# Edits to a minibinder against an unannotated Actinomycetota protein

The binder covers a largely hydrophobic surface of the target, formed by several β-strands with neighbouring helices and loops and bordered by charged residues. The target is an unannotated protein from Actinomycetota, possibly a single domain of it.

Target sequence: MRRVLRQDPDVILVGEMRDEETVSTALSAAETGHLVLSTVHTVDAPETVNRLIDFFPPHMHQQVRAMLAGTVRGIISQRLVPDTAGGRVAAVEVLRMTGRVRDMILDPQQTGRLPEVIADGEYYGMQSFDQALLGHVRGGRVTMEAALVAASNPHDFKLLVAADGKRGTTMDDLADAEGRRGAEEESDRTGS

Starting binder sequence: MKILIFLYNPKKPKKNSKLLEKIVDRIFEAAIKAFKKGLDFSVTVRFEDGEPKINFAFKNPLEQ

In silico complex, binder last:
């Protein structure tokens, strides 16, 4: 029972997962209906998925992918970034399990797309580091320069900032478009 | 850099499975909130009279 904390009936805290044995123990506990909380020494959620798989020999990777796809509920990653007040603020990446995330984990040809799935997953409460950094820049909590240093991809972050500037379109315009579409559907049904 | 991973198979629930499913979401949201405040933490969950009691403790990993 190395790195496995003493068990409360339904929840297990596992210390940092650093090897195949510890990861295997954590996955087995999750498969038997425990909630397992653990950590990994990586930089983000996509790397965490790949790292957990890479602890195992290649002939086991398909099985490990299946176990991860069935047990992962979420991965939260934190970076501390210098703020404009001389302290630090946290940028948090959030990955939540969805059918799309499950499919990306199961297929080794698709796992590299997890960063895109996270960035596109706002509806599910997901966000990327760069999206969190954008919020801090917009809020005046982090300078553009500090955000670029912390960004996962500074070039893509610049594009994200540029796209955000174009979103100056008012929410009233978007609501009007939605309302017109709904009214047209009701009219069509009645006229049919 | 801190990473927290949640593992749970909802198709193989233990006793109190509906409560555990609610607890997973609550713990996850609480962890997000704590991480956004710059905290590192540990989590303790207990059931008292069928109600989950979730406690977060502040933890600075550099001071361990």
């Amino acid at each position: 029972m190395r790195r496995v904390l003493r068990q409360d009936p339904d929840v297990i805290l596992v210390g940092e997962m650093r090897d195949e044995e510890t990861v295997s123990t954590a996955l087995s506990a999750a498969e038997t209906g425990h909630l397992v909380l653990s950590t990994v020494h990586t930089v983000d959620a996509p790397e965490t998925v790949n790292r957990l798989i890479d602890f195992f020999p290649p002939h086991m990777h398909q099985q490990v992918r299946a176990m991860l796809a069935g047990t992962v509920r979420g991965i939260i990653s934190q970076r501390l970034v210098p703020d404009t007040a001389g302290g630090r603020v946290a940028a948090v990446e959030v990955l939540r399990m969805t059918g799309r995330v499950r499919d990306m984990i199961l297929d080794p040809q698709q796992t590299g797309r997890l960063p895109e799935v996270i960035a596109d997953g706002e509806y599910y409460g997901m966000q990327s580091f760069d999206q969190a950094l954008l919020g801090h820049v917009r809020g005046g909590r982090v300078t553009m320069e500090a955000a670029l240093v912390a960004a996962s991809n500074p070039h893509d972050f610049k594009l994200l900032v540029a796209a955000d500037g174009k979103r100056g379109t008012t929410m009233d315009d978007l609501a009007d478009a939605e309302g017109r579409r709904g009214a047209e559907e009701e009219s069509d049904r009645t006229g049919s | 850099m801190k990473i927290l991973i949640f593992l749970y198979n909802p198709k193989k629930p233990k006793k109190n499975s509906k409560l555990l499913e609610k607890i997973v979401d609550r713990i996850f949201e609480a962890a997000i909130k704590a991480f956004k405040k710059g905290l590192d933490f540990s989590v303790t969950v207990r059931f008292e009279d069928g109600e989950p009691k979730i406690n977060f403790a502040f933890k600075n990993p550099l001071e361990q």

The complexes described here are computer models, and every binding outcome is a prediction drawn from them rather than a measurement.

Names such as R73 always denote target residues, while binder residues are given by position. The binder's first strand hydrogen-bonds to target backbone on both sides, along V36 to S38 and R73 to Q78, and its helix lies across L35, I76 and V94. Each mutant is compared with the template, the best design so far, initially the starting binder.

## Mutant 1: L to M at position 4, N to K at 9, V to L at 24, D to E at 25

Positions 4 (first strand) and 9 (loop) make backbone hydrogen bonds with I76 and A30, respectively. In the helix, valine 24 rests on L35 and R73, and aspartate 25 has no steady partner.

The mutant ranks higher and becomes the template. Those contacts persist, while lysine 9 adds a salt bridge with E31 and glutamate 25 adds another with R96. The longer charged side chains probably help by reaching opposite charges, although no edit is isolated.

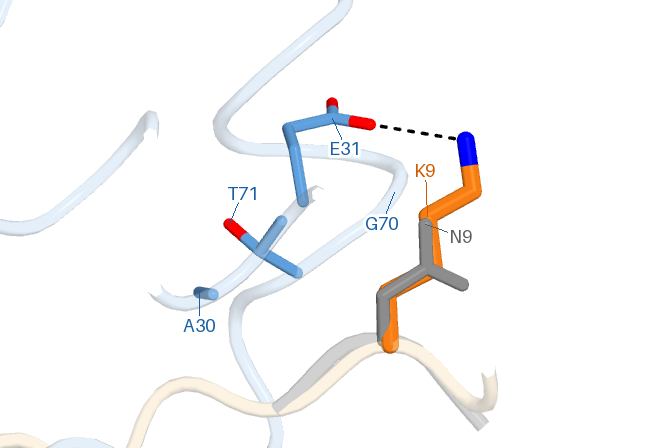
N to K at position 9 near A30, E31, G70 and T71, with the old side chain gray, the new one orange and target residues blue. Each close-up shows one of several predicted models, with close polar atoms joined by dashes; some don't hold up in repeat predictions, and the text doesn't count them.

## Mutant 2: M to W at position 1, I to E at 3, E to D at 21, F to W at 28

Methionine 1 touches V43 and R79, and isoleucine 3 touches T42, V43, D44 and S77. On the helix, glutamate 21 pairs with R73, and phenylalanine 28 covers G74, I76, V94 and R96.

This combination ranks lower. Tryptophan 28 keeps the same partners and glutamate 3 hydrogen-bonds along T39 to T42, but tryptophan 1 only grazes the target and the shorter aspartate loses R73. The new bonds apparently cannot offset these losses.

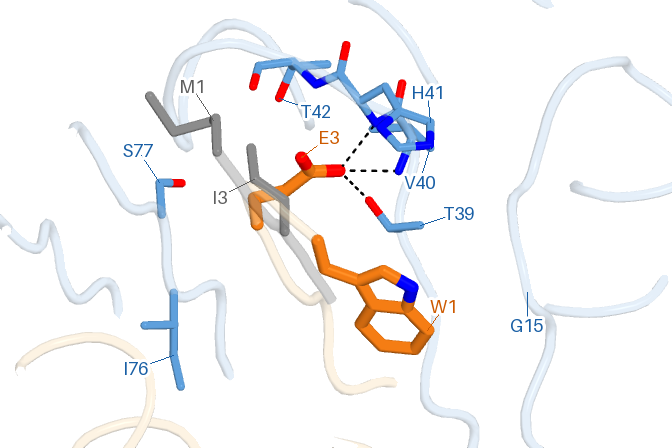
I to E at position 3 and M to W at 1, with target T39 to T42, I76 and S77.

## Mutant 3: M to L at position 4, L to M at 7, F to E at 28, L to A at 39

Positions 4 and 39 bond through backbone to I76 and Q78, respectively. Leucine 7 nestles among A26, V36, T71 and V72, and phenylalanine 28 covers its patch around I76.

The result ranks far lower. The backbone bonds survive and methionine 7 trades A26 for M17, but glutamate 28 scarcely reaches the patch, and both salt bridges to R96 disappear. Replacing a ring with a charge on a hydrophobic surface is the likeliest cause.

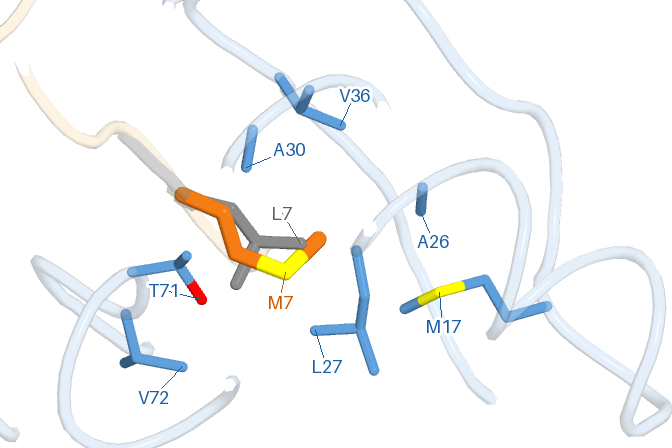
L to M at position 7, with target M17, A26, V36 and V72.

## Mutant 4: I to L at position 3, F to R at 6, L to T at 19, F to L at 47

Isoleucine 3 lies against T42 to D44, and phenylalanine 6 against L37, G74 and I76. Helix position 19 and second-strand position 47 have little or no target contact.

The mutant ranks far lower, and no reliable binding arrangement emerges. Without contacts to inspect, one can only suspect the arginine, a charge placed on a nonpolar site.

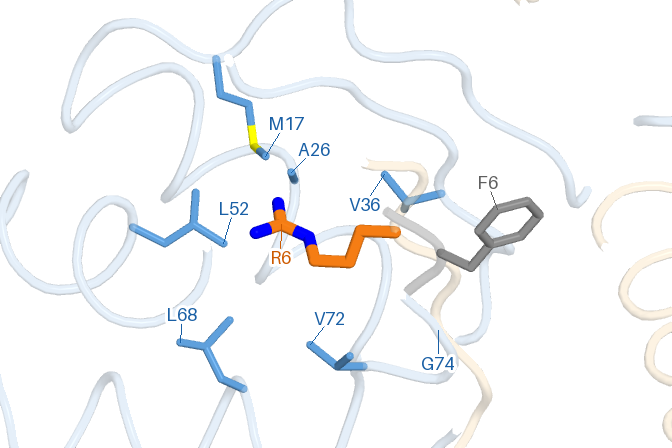
F to R at position 6, with target V36, V72 and G74.

## Mutant 5: L to Y at position 24, E to A at 25, F to H at 35, E to Y at 51

Along the helix, leucine 24 touches L35 and R73, glutamate 25 pairs with R96, and phenylalanine 35 meets I76, Q78 and V92. Position 51, in the third strand, has no steady partner.

These edits rank far lower. Tyrosine 24 and histidine 35 keep their neighbours, but the salt bridge from 25 goes, as does the bond from 39 to Q78. More polar rings on hydrophobic sites may add to the cost.

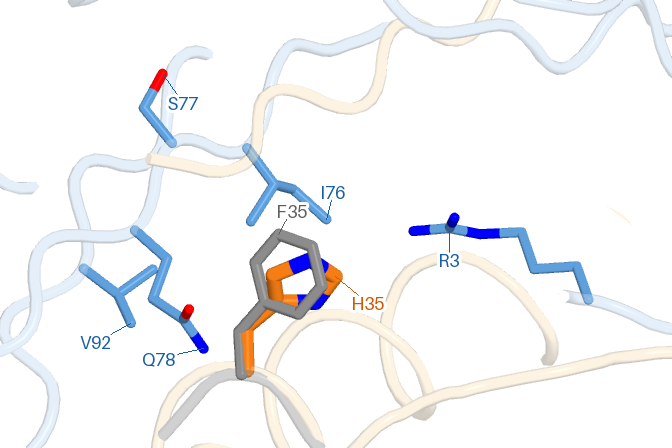
F to H at position 35, with target I76, Q78 and V92.

## Mutant 6: K to P at position 9

This loop lysine makes a backbone hydrogen bond with A30, touches G70 and pairs with E31.

Proline ranks lower. It merely rests on A30, having neither a backbone NH nor a charge, which plausibly explains the decline.

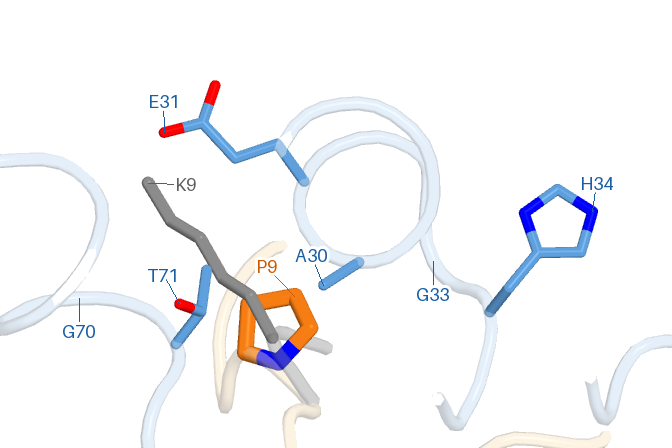
K to P at position 9, with target A30, E31 and G70.

## Mutant 7: T to S at position 44

This second-strand threonine has no steady target contact.

The ranking is essentially unchanged, and the template stays. Serine only brushes L13, so the lost methyl group seems unimportant.

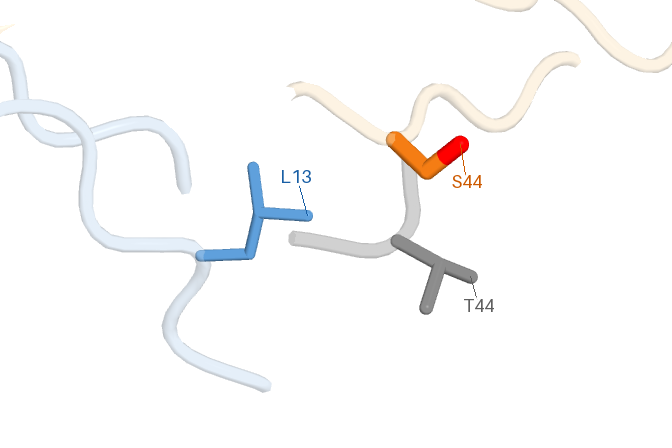
T to S at position 44, with target L13.

## Mutant 8: F to Y at position 6, L to M at 24, E to A at 29, A to G at 31

Phenylalanine 6 covers L37, G74 and I76, and leucine 24 touches L35 and R73. Further along the helix, glutamate 29 pairs with R96 and alanine 31 grazes I76.

The mutant ranks about level and is not adopted. Tyrosine and methionine preserve the packing. The salt bridge from 29 appears dispensable, perhaps because glutamate 25 also serves R96.

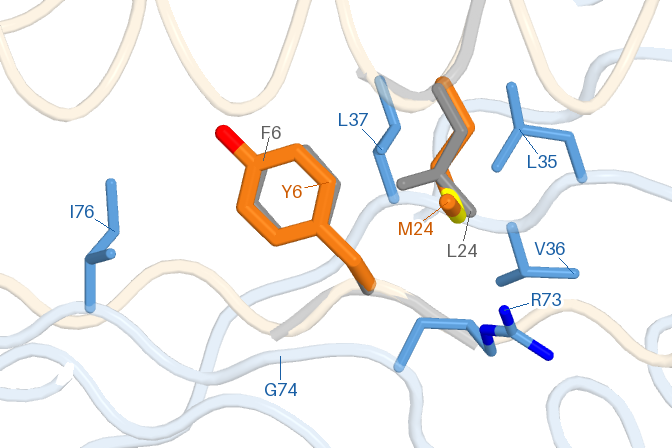
F to Y at position 6 and L to M at 24, with target L35, L37, R73 and I76.

## Mutant 9: E to Y at position 51

In the template, this third-strand glutamate makes no lasting contact with the target.

The change ranks about the same and is left behind. Tyrosine also finds no partner, suggesting that mutant 5 suffers from its helix edits.

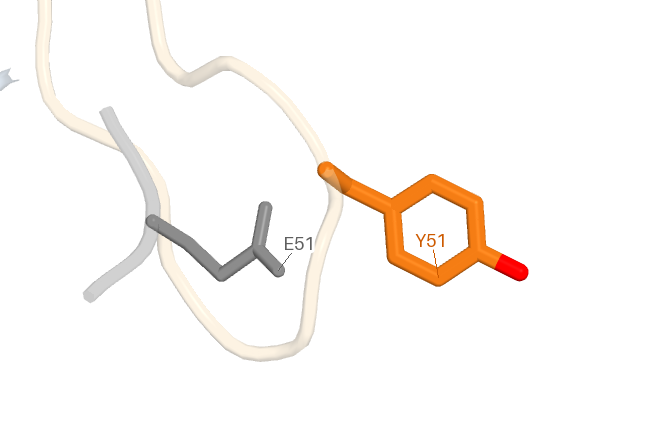
E to Y at position 51, with the old binder overlaid on the new pose and no target residue close enough to draw.

## Mutant 10: K to L at position 2, I to L at 32, F to V at 41

Lysine 2, in the first strand, has a backbone bond with Q78. Isoleucine 32, in the helix, touches I76 and V94, and second-strand position 41 has no steady partner.

Together the edits rank higher, and all three enter the template. Leucine 2 keeps the bond and also packs against Q78, while leucine 32 retains only I76. The added packing may be responsible, but is not tested alone.

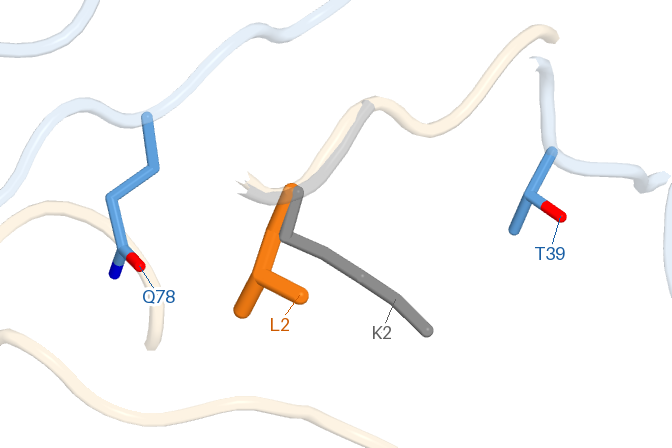
K to L at position 2, with target T39 and Q78.

## Mutant 11: A to F at position 31, F to Y at 35, R to I at 46, F to N at 47

Alanine 31 grazes I76, and phenylalanine 35 engages I76, Q78 and V92. In the second strand, arginine 46 has no steady partner and phenylalanine 47 touches D8.

This mutant ranks far lower. The binder shifts: phenylalanine 31 presses on I76, tyrosine 35 leaves I76 and Q78 for A90, Q127 and A132, and asparagine 47 loses contact. Extra bulk at 31 may displace the helix.

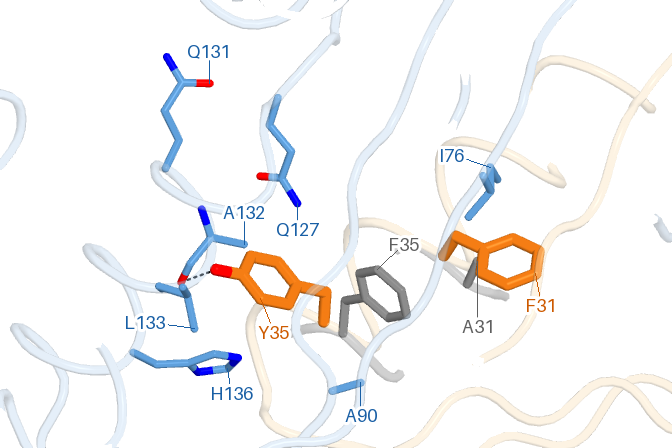
F to Y at position 35 and A to F at 31, with target I76, A90, Q127 and A132 and the old binder overlaid on the new pose.

## Mutant 12: E to Q at position 21

This helix glutamate forms a salt bridge with R73.

Glutamine ranks lower. It is similar in size but neutral and has no steady partner, so the charge appears to matter.

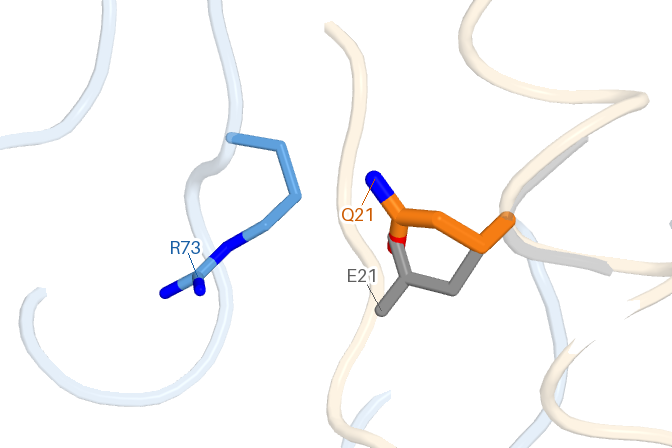
E to Q at position 21, with target R73.

## Mutant 13: E to N at position 21, L to I at 24, V to I at 43, V to A at 45

Glutamate 21 and leucine 24 both engage R73, the latter also L35. In the second strand, valine 43 brushes L13 and L37, and valine 45 touches V11.

The set ranks far lower. Asparagine offers R73 only a hydrogen bond, isoleucine 24 no longer reaches R73, and alanine 45 loses V11. Reduced packing probably compounds the missing charge.

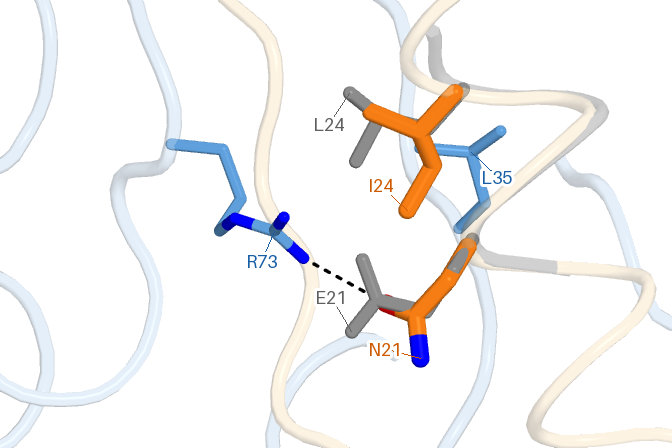
L to I at position 24 and E to N at 21, with target L35 and R73.

## Mutant 14: M to R at position 1, M to L at 4, L to I at 32

Methionine 1 touches V43 and R79. Methionine 4 now packs against L37 besides bonding with I76, and leucine 32 touches I76.

The outcome is a lower rank. Isoleucine 32 regains V94, but leucine 4 loses L37 and arginine 1 loses both partners, possibly through repulsion by R79. Either loss could contribute.

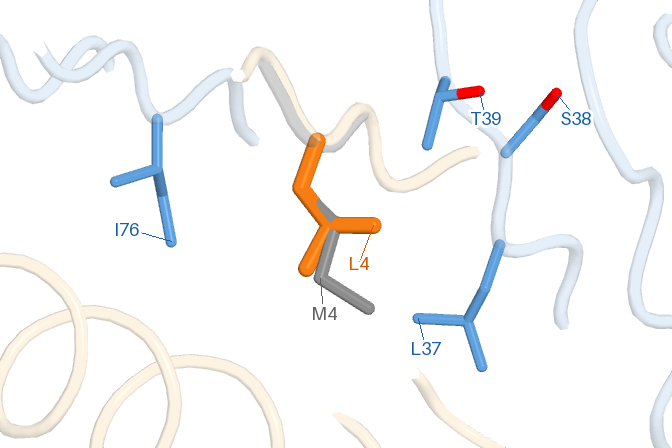
M to L at position 4, with target L37, S38, T39 and I76.

## Mutant 15: L to Y at position 2, F to E at 6, F to K at 47

Leucine 2 packs against Q78, phenylalanine 6 against L37, G74 and I76, and phenylalanine 47 against D8.

The mutant ranks far lower. Lysine 47 pairs with D10 and the edited strand positions keep their backbone bonds, but tyrosine 2 stops packing and glutamate 6 packs only on L37. As in mutant 4, a charge at 6 is the main suspect.

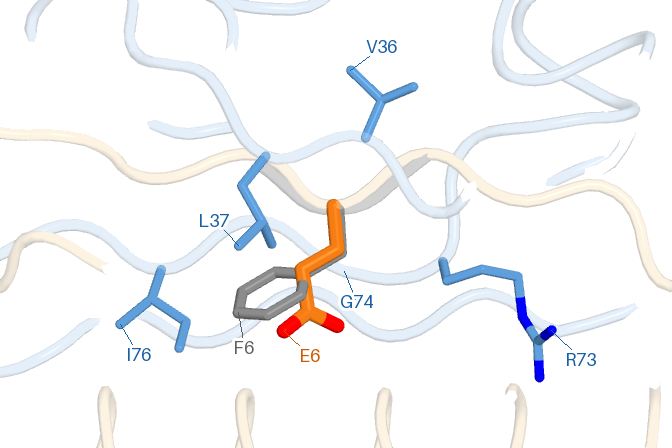
F to E at position 6, with target L37, G74 and I76.

## Mutant 16: Y to E at position 8, F to W at 28, L to M at 62

Tyrosine 8, just beyond the first strand, spans G33, H34, L35 and R73. Phenylalanine 28 covers its patch, and leucine 62 in the tail touches L80.

This design ranks far lower. Glutamate 8 keeps only L35 and a backbone bond with T71, and methionine 62 loses contact. The missing ring at 8 is a likely cause, though tryptophan 28, despite unchanged partners, may share the cost.

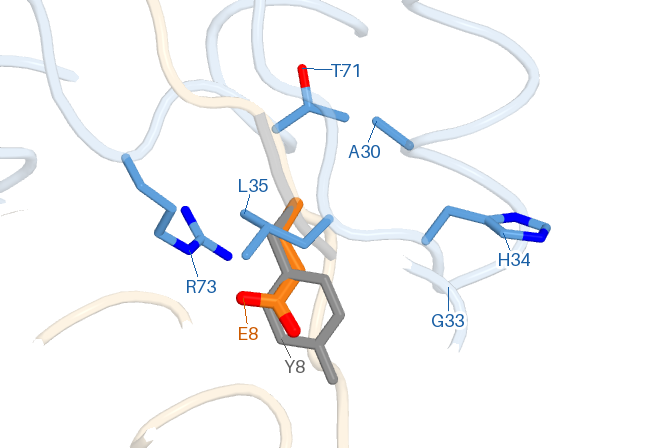
Y to E at position 8, with target G33, H34, L35 and R73.

## Mutant 17: P to V at position 61

This tail proline only skims Q78 and L80.

Valine ranks higher and is carried forward. It packs against L80 and makes a backbone hydrogen bond to R88, while position 62 leaves L80 to bond to R88 and touch V89. Removing the proline ring probably frees the tail to lie along this target strand.

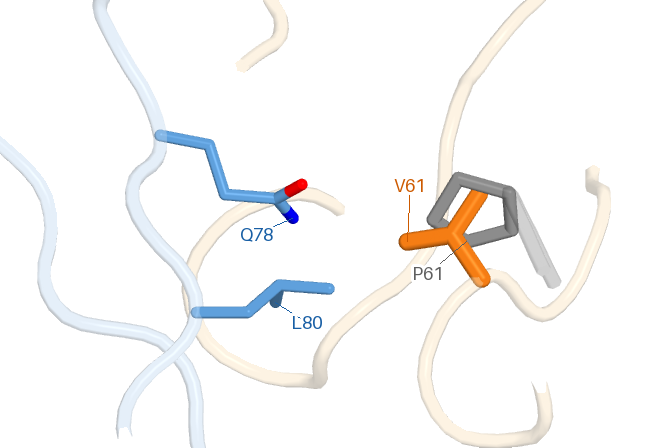
P to V at position 61, with target Q78 and L80.

## Mutant 18: I to L at position 3, I to K at 5, P to K at 10, A to S at 34

Isoleucine 3 touches T42, V43 and S77, and isoleucine 5 sits among S38, T39, T48 and I75. Loop proline 10 and helix alanine 34 only graze R73 and Q78, respectively.

The mutant ranks far lower, with no dependable placement on the target. Burying lysine at 5 is a plausible cause, but leucine 3, shared with mutant 4, cannot be excluded.

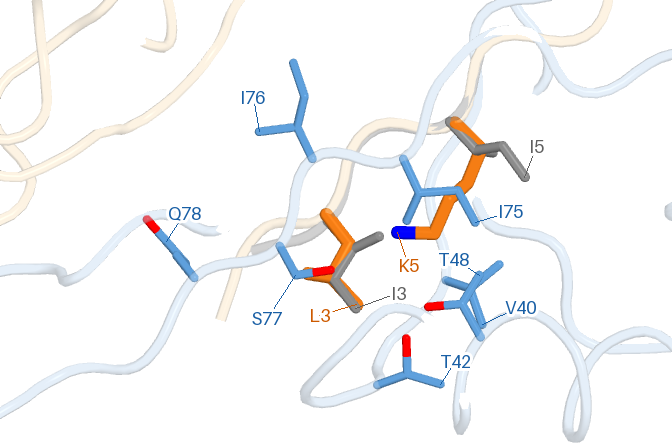
I to K at position 5 and I to L at 3, with target T42, T48, I75 and S77.

## The best design and what the target favors

The best design is mutant 17, which also carries the edits of mutants 1 and 10. It ranks far higher than the starting binder, and its interface is modelled with confidence.

Final binder sequence: MLIMIFLYKPKKPKKNSKLLEKILERIFEAALKAFKKGLDVSVTVRFEDGEPKINFAFKNVLEQ

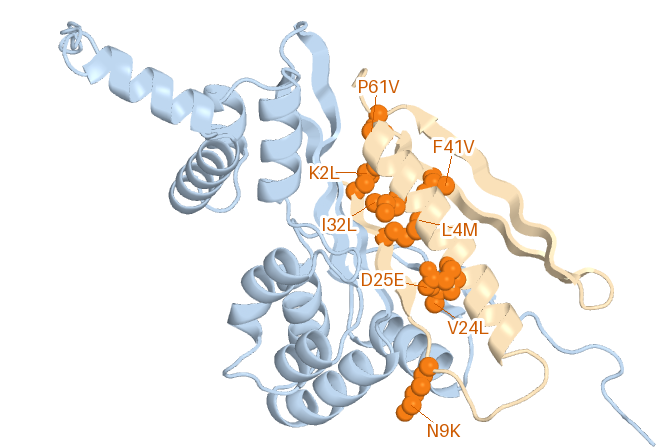
The final complex, with the target pale blue, the binder pale orange and side chains that differ from the start as orange spheres.

The predictions favor a hydrophobic strand at binder positions 2 to 7, hydrogen-bonded to target backbone on both sides. The preferred pattern has methionine at 1 and 4, leucine at 2 and 7, isoleucine at 3 and 5, and aromatic rings at 6 and 8. On the helix, they favor leucine or methionine at 24 and phenylalanine at 28 and 35, covering L35, I76, V92 and V94. Many of these preferences rest on combined edits.

Charges are favored where they meet opposite ones: lysine 9 with E31, glutamate 21 with R73 and, less directly tested, glutamate 25 with R96. Valine at 61 helps the modelled tail engage L80 and R88.

The predictions argue against proline at 9 or 61 and loss of the charge at 21, and more tentatively against charges at 5, 6, 8 or 28 and bulk at 31. The edits tried at 44 and 51 make little difference.